Mutations in a nanobody against an MTTase N-terminal domain

The target was the MTTase N-terminal domain of tRNA-2-methylthio-N(6)-dimethylallyladenosine synthase from Chlorobium luteolum.

Target sequence: RRFYIQTFGCQMNEADSGIIARVLLDAGFRRADTEQDADVVLLNTCAVRENAVEKIAHLLEHLKGAKKRRKTLQVGVLGCVPQHQREEMFSRFPAIDFIAGPDSYRRLPSLIDDAAS

Starting nanobody: QWQLVESGGGLVQAGGSLRLSCTASGFTFSTAFMGWYRQTAGNEREWVALINSGGSTRYADSVKGRFTISRDNAKNTVYLQMNSLKPEDTAVYYCTARRLRGDTPFGRNYWGQGTPVTVSS

Backbone model:
Amino acid sequence: RRFYIQTFGCQMNEADSGIIARVLLDAGFRRADTEQDADVVLLNTCAVRENAVEKIAHLLEHLKGAKKRRKTLQVGVLGCVPQHQREEMFSRFPAIDFIAGPDSYRRLPSLIDDAAS
Amino acid sequence: QWQLVESGGGLVQAGGSLRLSCTASGFTFSTAFMGWYRQTAGNEREWVALINSGGSTRYADSVKGRFTISRDNAKNTVYLQMNSLKPEDTAVYYCTARRLRGDTPFGRNYWGQGTPVTVSS
Repeated sequence: RRFYIQTFGCQMNEADSGIIARVLLDAGFRRADTEQDADVVLLNTCAVRENAVEKIAHLLEHLKGAKKRRKTLQVGVLGCVPQHQREEMFSRFPAIDFIAGPDSYRRLPSLIDDAAS
Repeated sequence: QWQLVESGGGLVQAGGSLRLSCTASGFTFSTAFMGWYRQTAGNEREWVALINSGGSTRYADSVKGRFTISRDNAKNTVYLQMNSLKPEDTAVYYCTARRLRGDTPFGRNYWGQGTPVTVSS
């Protein structure tokens, strides 16, 4: 399976995207060149601001449409998201399949498999 | 196999009330994350309300104070009490569910077939 990471905001998220990519590559995933070529799209957000959801809203709406055409496409949101905000995001953006914080990045391969089932 | 069946829709005058029900089967309902969406002709589905496994609720701004979501875990049923209905509330209402991983919603949405609500002026 191929993954695509869209990184938002800060330089700390670029370092996290490198860690995430290494975990997925070690588990047998490949990088996709574009979001359109991916089986798994990961939105790596900077969770520092309360309005981080608004920054990704347009992409999540686009991915909702993409999932109608690509039934195996999975969408994950990465970053530190408080519980009440997670519930709101899942309700507002049905395209999201999972939200994962840094303590779960090492388990991303199994989390992706579980979400697909 | 998760299954959701909505009921309670119909025609009502503006200012009136309706209570929608959604009965669930095929999963452990008490741990499910439940919600309601609505869809008007030619538009995307719009989120209306959510209720988590612990009973905490949230609402879209357009329905706050008029709509109440609730759940009865013994009956595997989620409700939407709709009061002070307006013509703009006219839509097909969909029940939704997600499983949990820990306390967080996870995986795909499950959708009911929808129940139509028409609010005449």

The site ran from the target's helical residues Gln83 to Arg92, through a loop to Phe98, and took in Lys64 and a helix bearing Leu111, Asp114 and Ala115. Numbering was sequential along each chain, with no antibody scheme. All structures and binding outcomes were computed rather than measured. Each mutant was built on and compared with the baseline, the best design so far.

Mutant 1. For the variant with aspartate in place of Asn52 and methionine in place of Phe106, predicted affinity declined sharply. In CDR2, Asn52 had hydrogen-bonded to target Glu87, while Phe106 in CDR3 had rested against target Phe98, Leu111, Asp114 and Ala115. No reliable pose emerged. Aspartate may have repelled the glutamate, but neither mutation was tested alone.

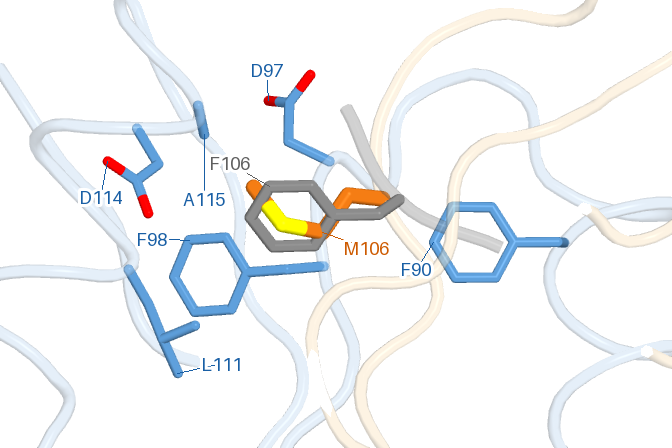
Methionine (orange) in place of Phe106 (gray), with target residues including Phe98 and Leu111 in blue. Only one of the repeated predictions is pictured each time, with dashes for its possible hydrogen bonds; a bond that most other predictions lack is treated as absent in the text.

Mutant 2. With serine in place of Leu50, modelled affinity moved upward. The CDR2 leucine had lain against target Glu87, whereas serine hydrogen-bonded to target Ser91, probably suiting this polar patch better. Binder Glu44 and Arg58 also gained salt bridges to target Lys68 and Glu87, respectively. This became the baseline.

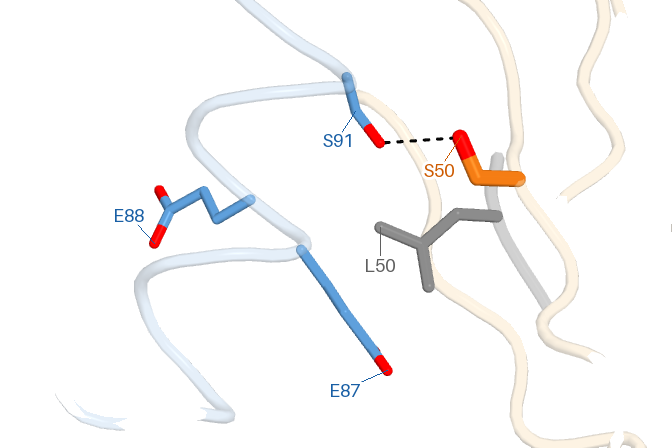
Serine in place of Leu50, with target Glu87, Glu88 and Ser91.

Mutant 3. The predicted outcome of alanine in place of Phe106 and lysine in place of Arg108 was a large loss of engagement. Arg108 had only grazed target Asp97 and Ala115, so removing the broadly packed ring beside it seemed the likelier cause, although the mutant could not be placed with confidence.

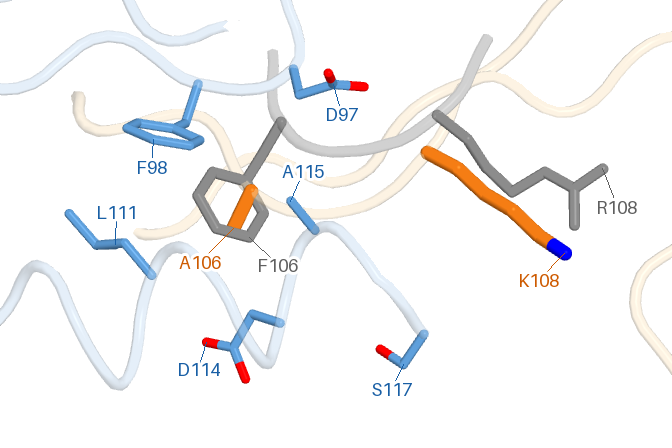
Alanine and lysine in place of Phe106 and Arg108, with target Asp97, Phe98 and Ala115.

Mutant 4. The variant assessed here had glutamine in place of Arg99 and histidine in place of Arg101, and its computed binding was far weaker than the baseline's. Both CDR3 arginines had formed salt bridges with target Asp114. Losing their charges plausibly explained the lack of a dependable pose.

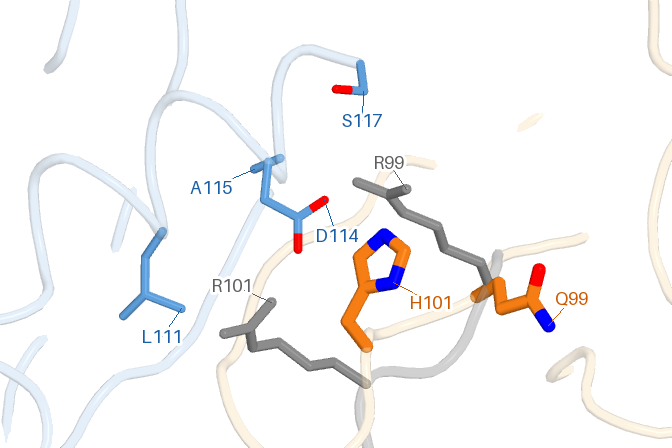
Glutamine and histidine in place of Arg99 and Arg101, laid onto the earlier pose by target Leu111 and Asp114.

Mutant 5. Given tyrosine in place of Asn52 and lysine in place of Arg99, the model expected greatly diminished binding. Tyrosine touched target Glu87 without asparagine's hydrogen bond. Lysine, though still positive, lost arginine's bonds to target Asp114 and merely brushed target Ser117. Binder Thr104 also let go of target Gln83 and Arg86.

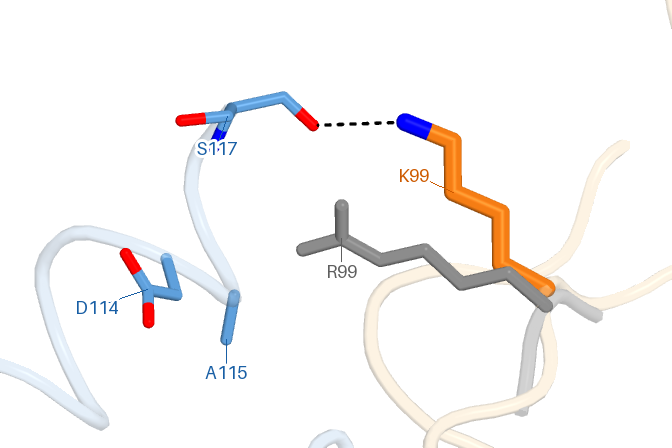
Lysine in place of Arg99, with target Asp114, Ala115 and Ser117.

Mutant 6. For aspartate in place of Asn52 and glycine in place of Thr104, predicted affinity fell steeply. The original residues had hydrogen-bonded to target Glu87 and Gln83, respectively. As in mutant 1, no trustworthy complex formed, consistent with charge repulsion at Asp52 without proving it.

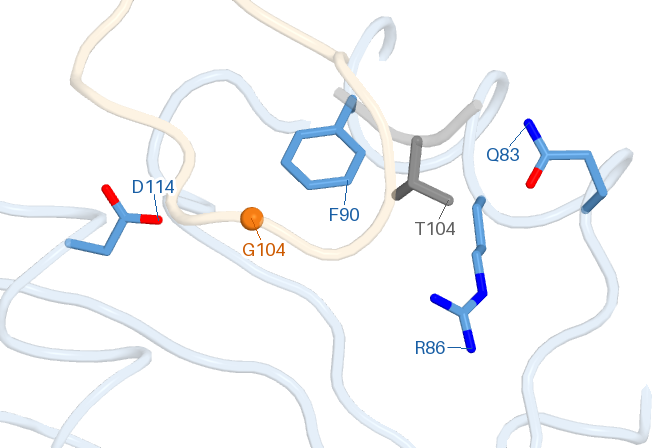
Glycine in place of Thr104, laid onto the earlier pose by target Gln83 and Arg86.

Mutant 7. With asparagine in place of Pro105 and phenylalanine in place of Tyr110, modelled affinity moved far downward. Asparagine kept proline's contact with target Phe90 and added hydrogen bonds to target Gln83, Arg86 and Ile99, while binder position 110 lost a faint contact. However, the pose shifted, and framework Tyr37 and Trp47 lost their hold on target Ser91. The new bonds apparently did not compensate.

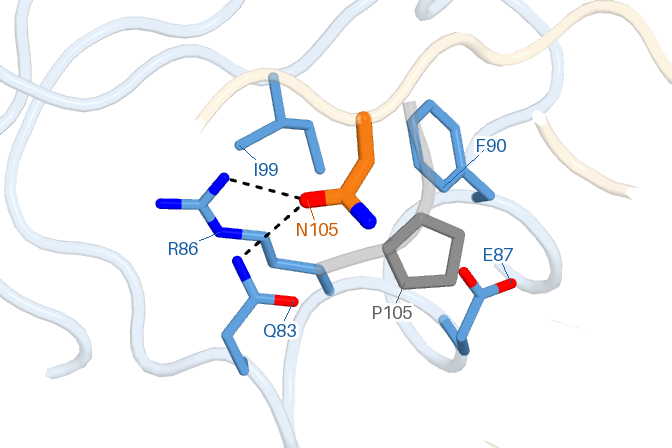
Asparagine in place of Pro105 by target Gln83, Arg86 and Phe90, with the old binder laid onto the new pose.

Mutant 8. The predicted outcome of histidine in place of both Asn52 and Phe106 was essentially no change. His52 touched target Glu87 without the former hydrogen bond. His106 kept phenylalanine's packing and hydrogen-bonded to the backbone of target Leu111 and Ala115. Gain and loss may have cancelled, and neither mutation was kept.

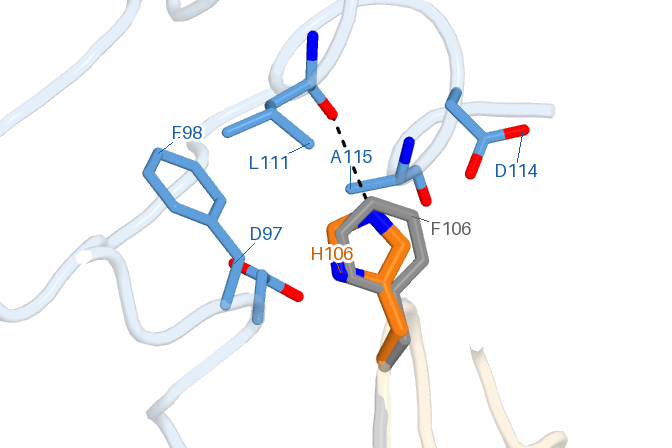
Histidine in place of Phe106, with target Phe98, Leu111 and Ala115.

Mutant 9. The variant assessed here had tyrosine in place of Arg58 and glycine in place of Asp103, and its computed binding was stronger than the baseline's. In CDR2, tyrosine still lay against target His84 and Glu87, with a hydrogen bond replacing the salt bridge to the latter. Glycine preserved a backbone hydrogen bond to target Gln83, which needed no side chain. Both mutations entered the baseline, their separate contributions unresolved.

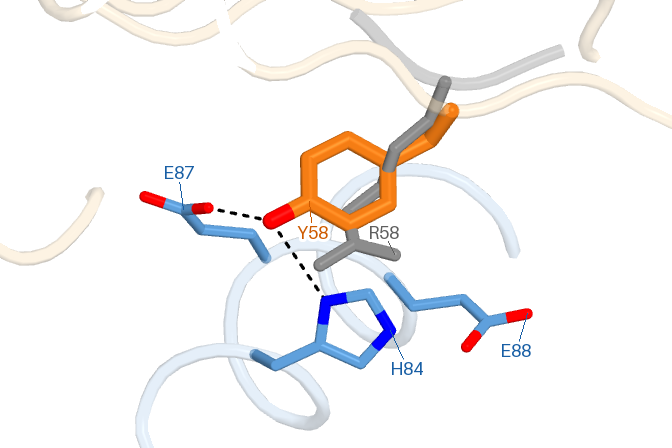
Tyrosine in place of Arg58, with target His84, Glu87 and Glu88.

Mutant 10. Given lysine in place of Phe33 and tyrosine in place of Arg99, the model expected much poorer binding. Phe33 in CDR1 had leaned on target Glu87, and Arg99 had bonded to the backbone of target Asp114. Without a credible pose, the damage could not be traced to either mutation.

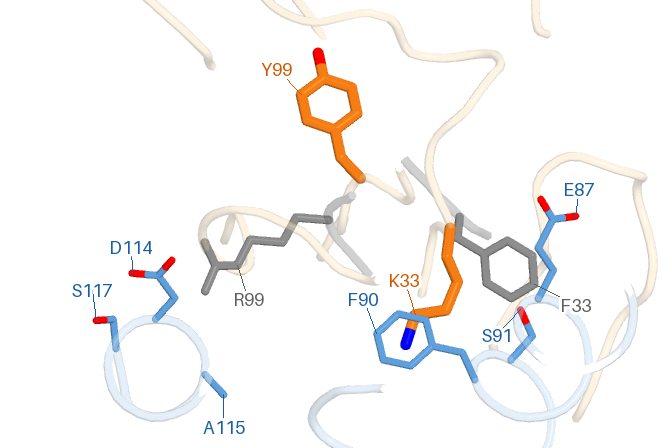
Lysine and tyrosine in place of Phe33 and Arg99, with target Glu87 and Asp114.

Mutant 11. For serine in place of Gly103 and aspartate in place of Phe106, predicted affinity declined severely. The pose was uncertain, but a carboxylate would probably have been ill suited to the hydrophobic target residues Phe98 and Leu111 and the nearby acidic Asp114.

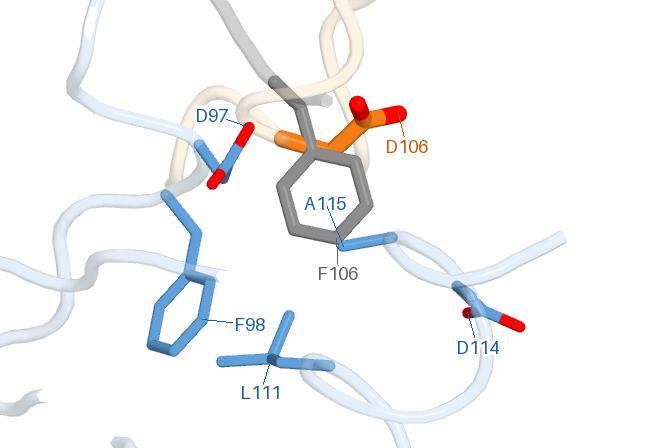
Aspartate in place of Phe106, with target Phe98, Leu111 and Asp114.

Mutant 12. With lysine in place of Pro105 and leucine in place of Phe106, modelled affinity dropped heavily. Proline had nestled against target Glu87 and Phe90, and no convincing pose remained. Since leucine preserved hydrophobicity, losing proline's constraint on the loop was one possible cause.

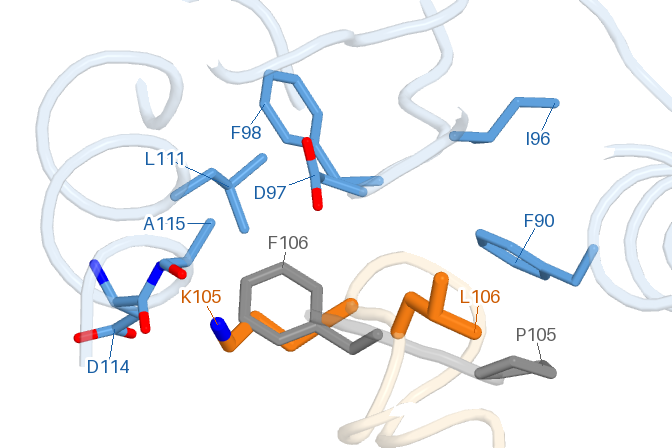
Lysine and leucine in place of Pro105 and Phe106, with target Phe90 and Phe98.

Mutant 13. The predicted outcome of tyrosine in place of Arg101 and isoleucine in place of Thr104 was a loss. Tyrosine retained contact with target Leu111 but gave up the salt bridge to target Asp114. Isoleucine pressed against target Arg86, which threonine had only skimmed in this baseline.

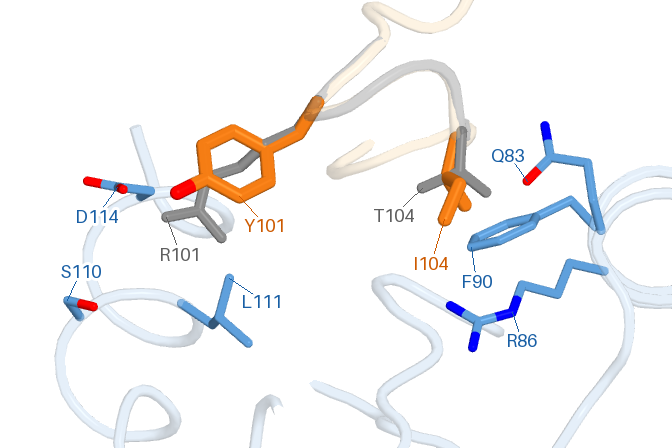
Tyrosine and isoleucine in place of Arg101 and Thr104, with target Arg86, Leu111 and Asp114.

Mutant 14. The variant assessed here had tyrosine in place of Phe33, and its computed binding was weaker than the baseline's. The ring stayed against target Glu87 and gained hydrogen bonds to that residue's backbone and to target Ser91. These contacts did not explain the decline.

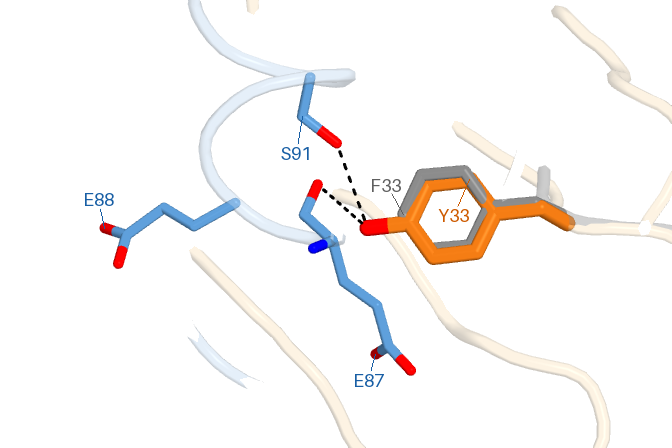
Tyrosine in place of Phe33, with target Glu87, Glu88 and Ser91.

Mutant 15. Given serine in place of Arg101, the model expected greatly diminished binding. Arginine had lain along target Leu111 and paired with target Asp114, whereas serine made no lasting contact and the pose moved. The milder loss with tyrosine in mutant 13 suggested that reach and packing mattered here, beyond charge alone.

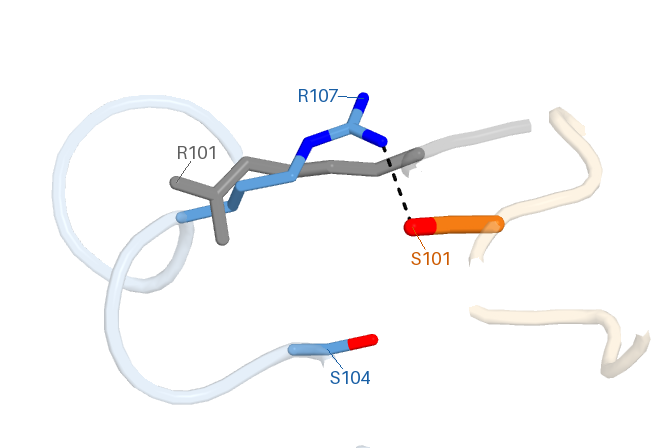
Serine in place of Arg101 by target Ser104 and Arg107, with the old binder laid onto the new pose.

Mutant 16. For isoleucine in place of Thr104 alone, predicted affinity declined. Glancing contacts with target Gln83 and Arg86 became firmer packing, but these polar neighbors may have preferred a small hydroxyl-bearing side chain. This mutation could therefore have accounted for some of the loss in mutant 13.

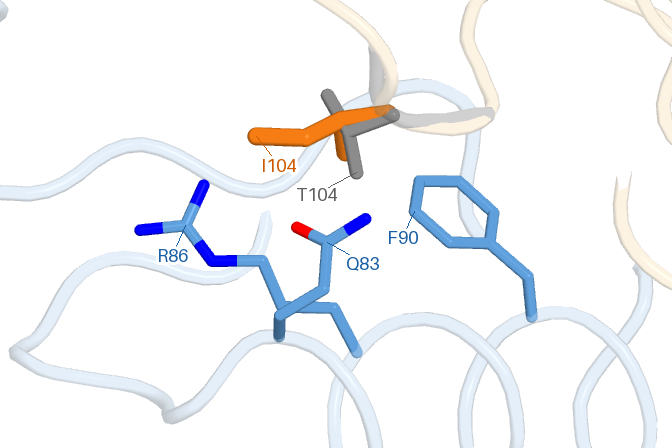
Isoleucine in place of Thr104, with target Gln83, Arg86 and Phe90.

Mutant 17. With phenylalanine in place of Tyr58, modelled affinity hardly moved. The ring still met target Glu87, so the lost hydrogen bond to it and the lost contact with target His84 appeared dispensable. The baseline kept tyrosine.

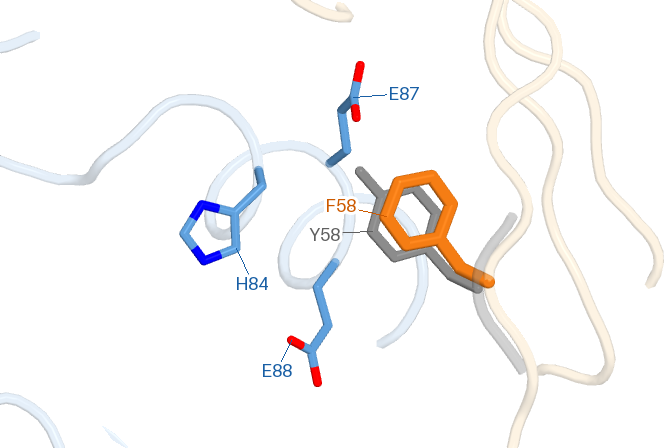
Phenylalanine in place of Tyr58, with target His84, Glu87 and Glu88.

Mutant 18. The predicted outcome of lysine in place of Pro105 and histidine in place of Gly107 was a large loss. Proline had contacted target Phe90, and glycine had paired backbone to backbone with target Asp97. No reliable pose was found, perhaps because the larger residues distorted this stretch of CDR3.

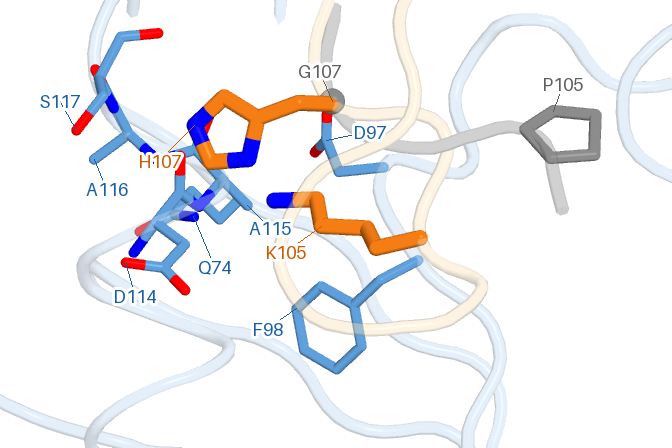
Lysine and histidine in place of Pro105 and Gly107, laid onto the earlier pose by target Asp97 and Phe98.

Mutant 19. The variant assessed here had isoleucine in place of Phe106 and valine in place of Asn109, and its computed binding was stronger than the baseline's. Isoleucine kept contact with target Asp114 and Ala115 but not Phe98 or Leu111. Valine settled against target Pro94, a nonpolar partner that asparagine had scarcely reached. Binder Arg98 also gained hydrogen bonds to the backbone of target Phe90 and Phe93. Both mutations were kept, though neither could be credited alone.

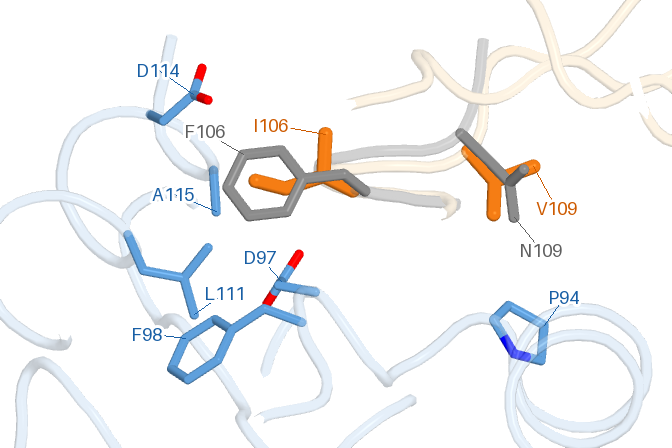
Isoleucine and valine in place of Phe106 and Asn109, with target Pro94, Asp114 and Ala115.

Mutant 19 was the best design overall, with a confidently modelled interface and far better predicted binding than the start. Its accumulated mutations gave it Ser50, Tyr58, Gly103, Ile106 and Val109.

Final nanobody: QWQLVESGGGLVQAGGSLRLSCTASGFTFSTAFMGWYRQTAGNEREWVASINSGGSTYYADSVKGRFTISRDNAKNTVYLQMNSLKPEDTAVYYCTARRLRGGTPIGRVYWGQGTPVTVSS

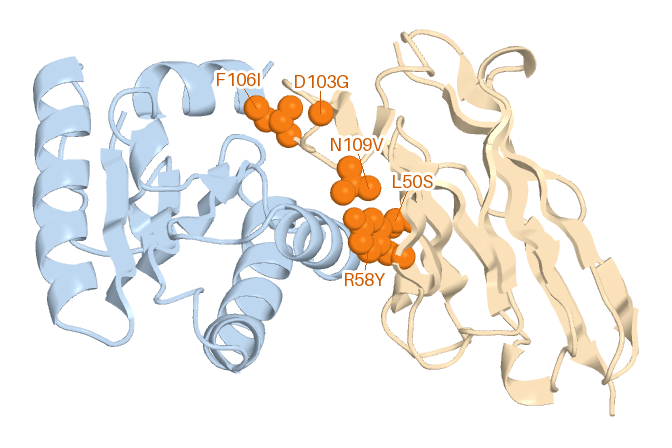
The final complex, with the target pale blue, the binder pale orange and side chains that differ from the start as orange spheres.

The predictions favored a CDR3 anchored by arginines, with Arg98 bonding to the target backbone around Pro94, Arg99 and Arg101 engaging target Asp114, and Arg101 also reaching target Leu111. They favored a small polar residue at binder position 104, Pro105 against target Phe90, and Gly107 beside target Asp97. Branched hydrophobic residues at 106 and 109 did well as a pair. Around target Glu87 and Ser91, the preferred binder offered phenylalanine at 33, serine at 50, asparagine at 52 and an aromatic ring at 58, supported by framework Tyr37 and Trp47.

The predictions disfavored serine at binder position 101, isoleucine at 104 and tyrosine at 33, each tested alone. Paired mutations argued less directly against aspartate at 52, alanine or aspartate at 106, and replacing Arg99 or Pro105. Extra hydrogen bonds alone did not ensure stronger predicted binding.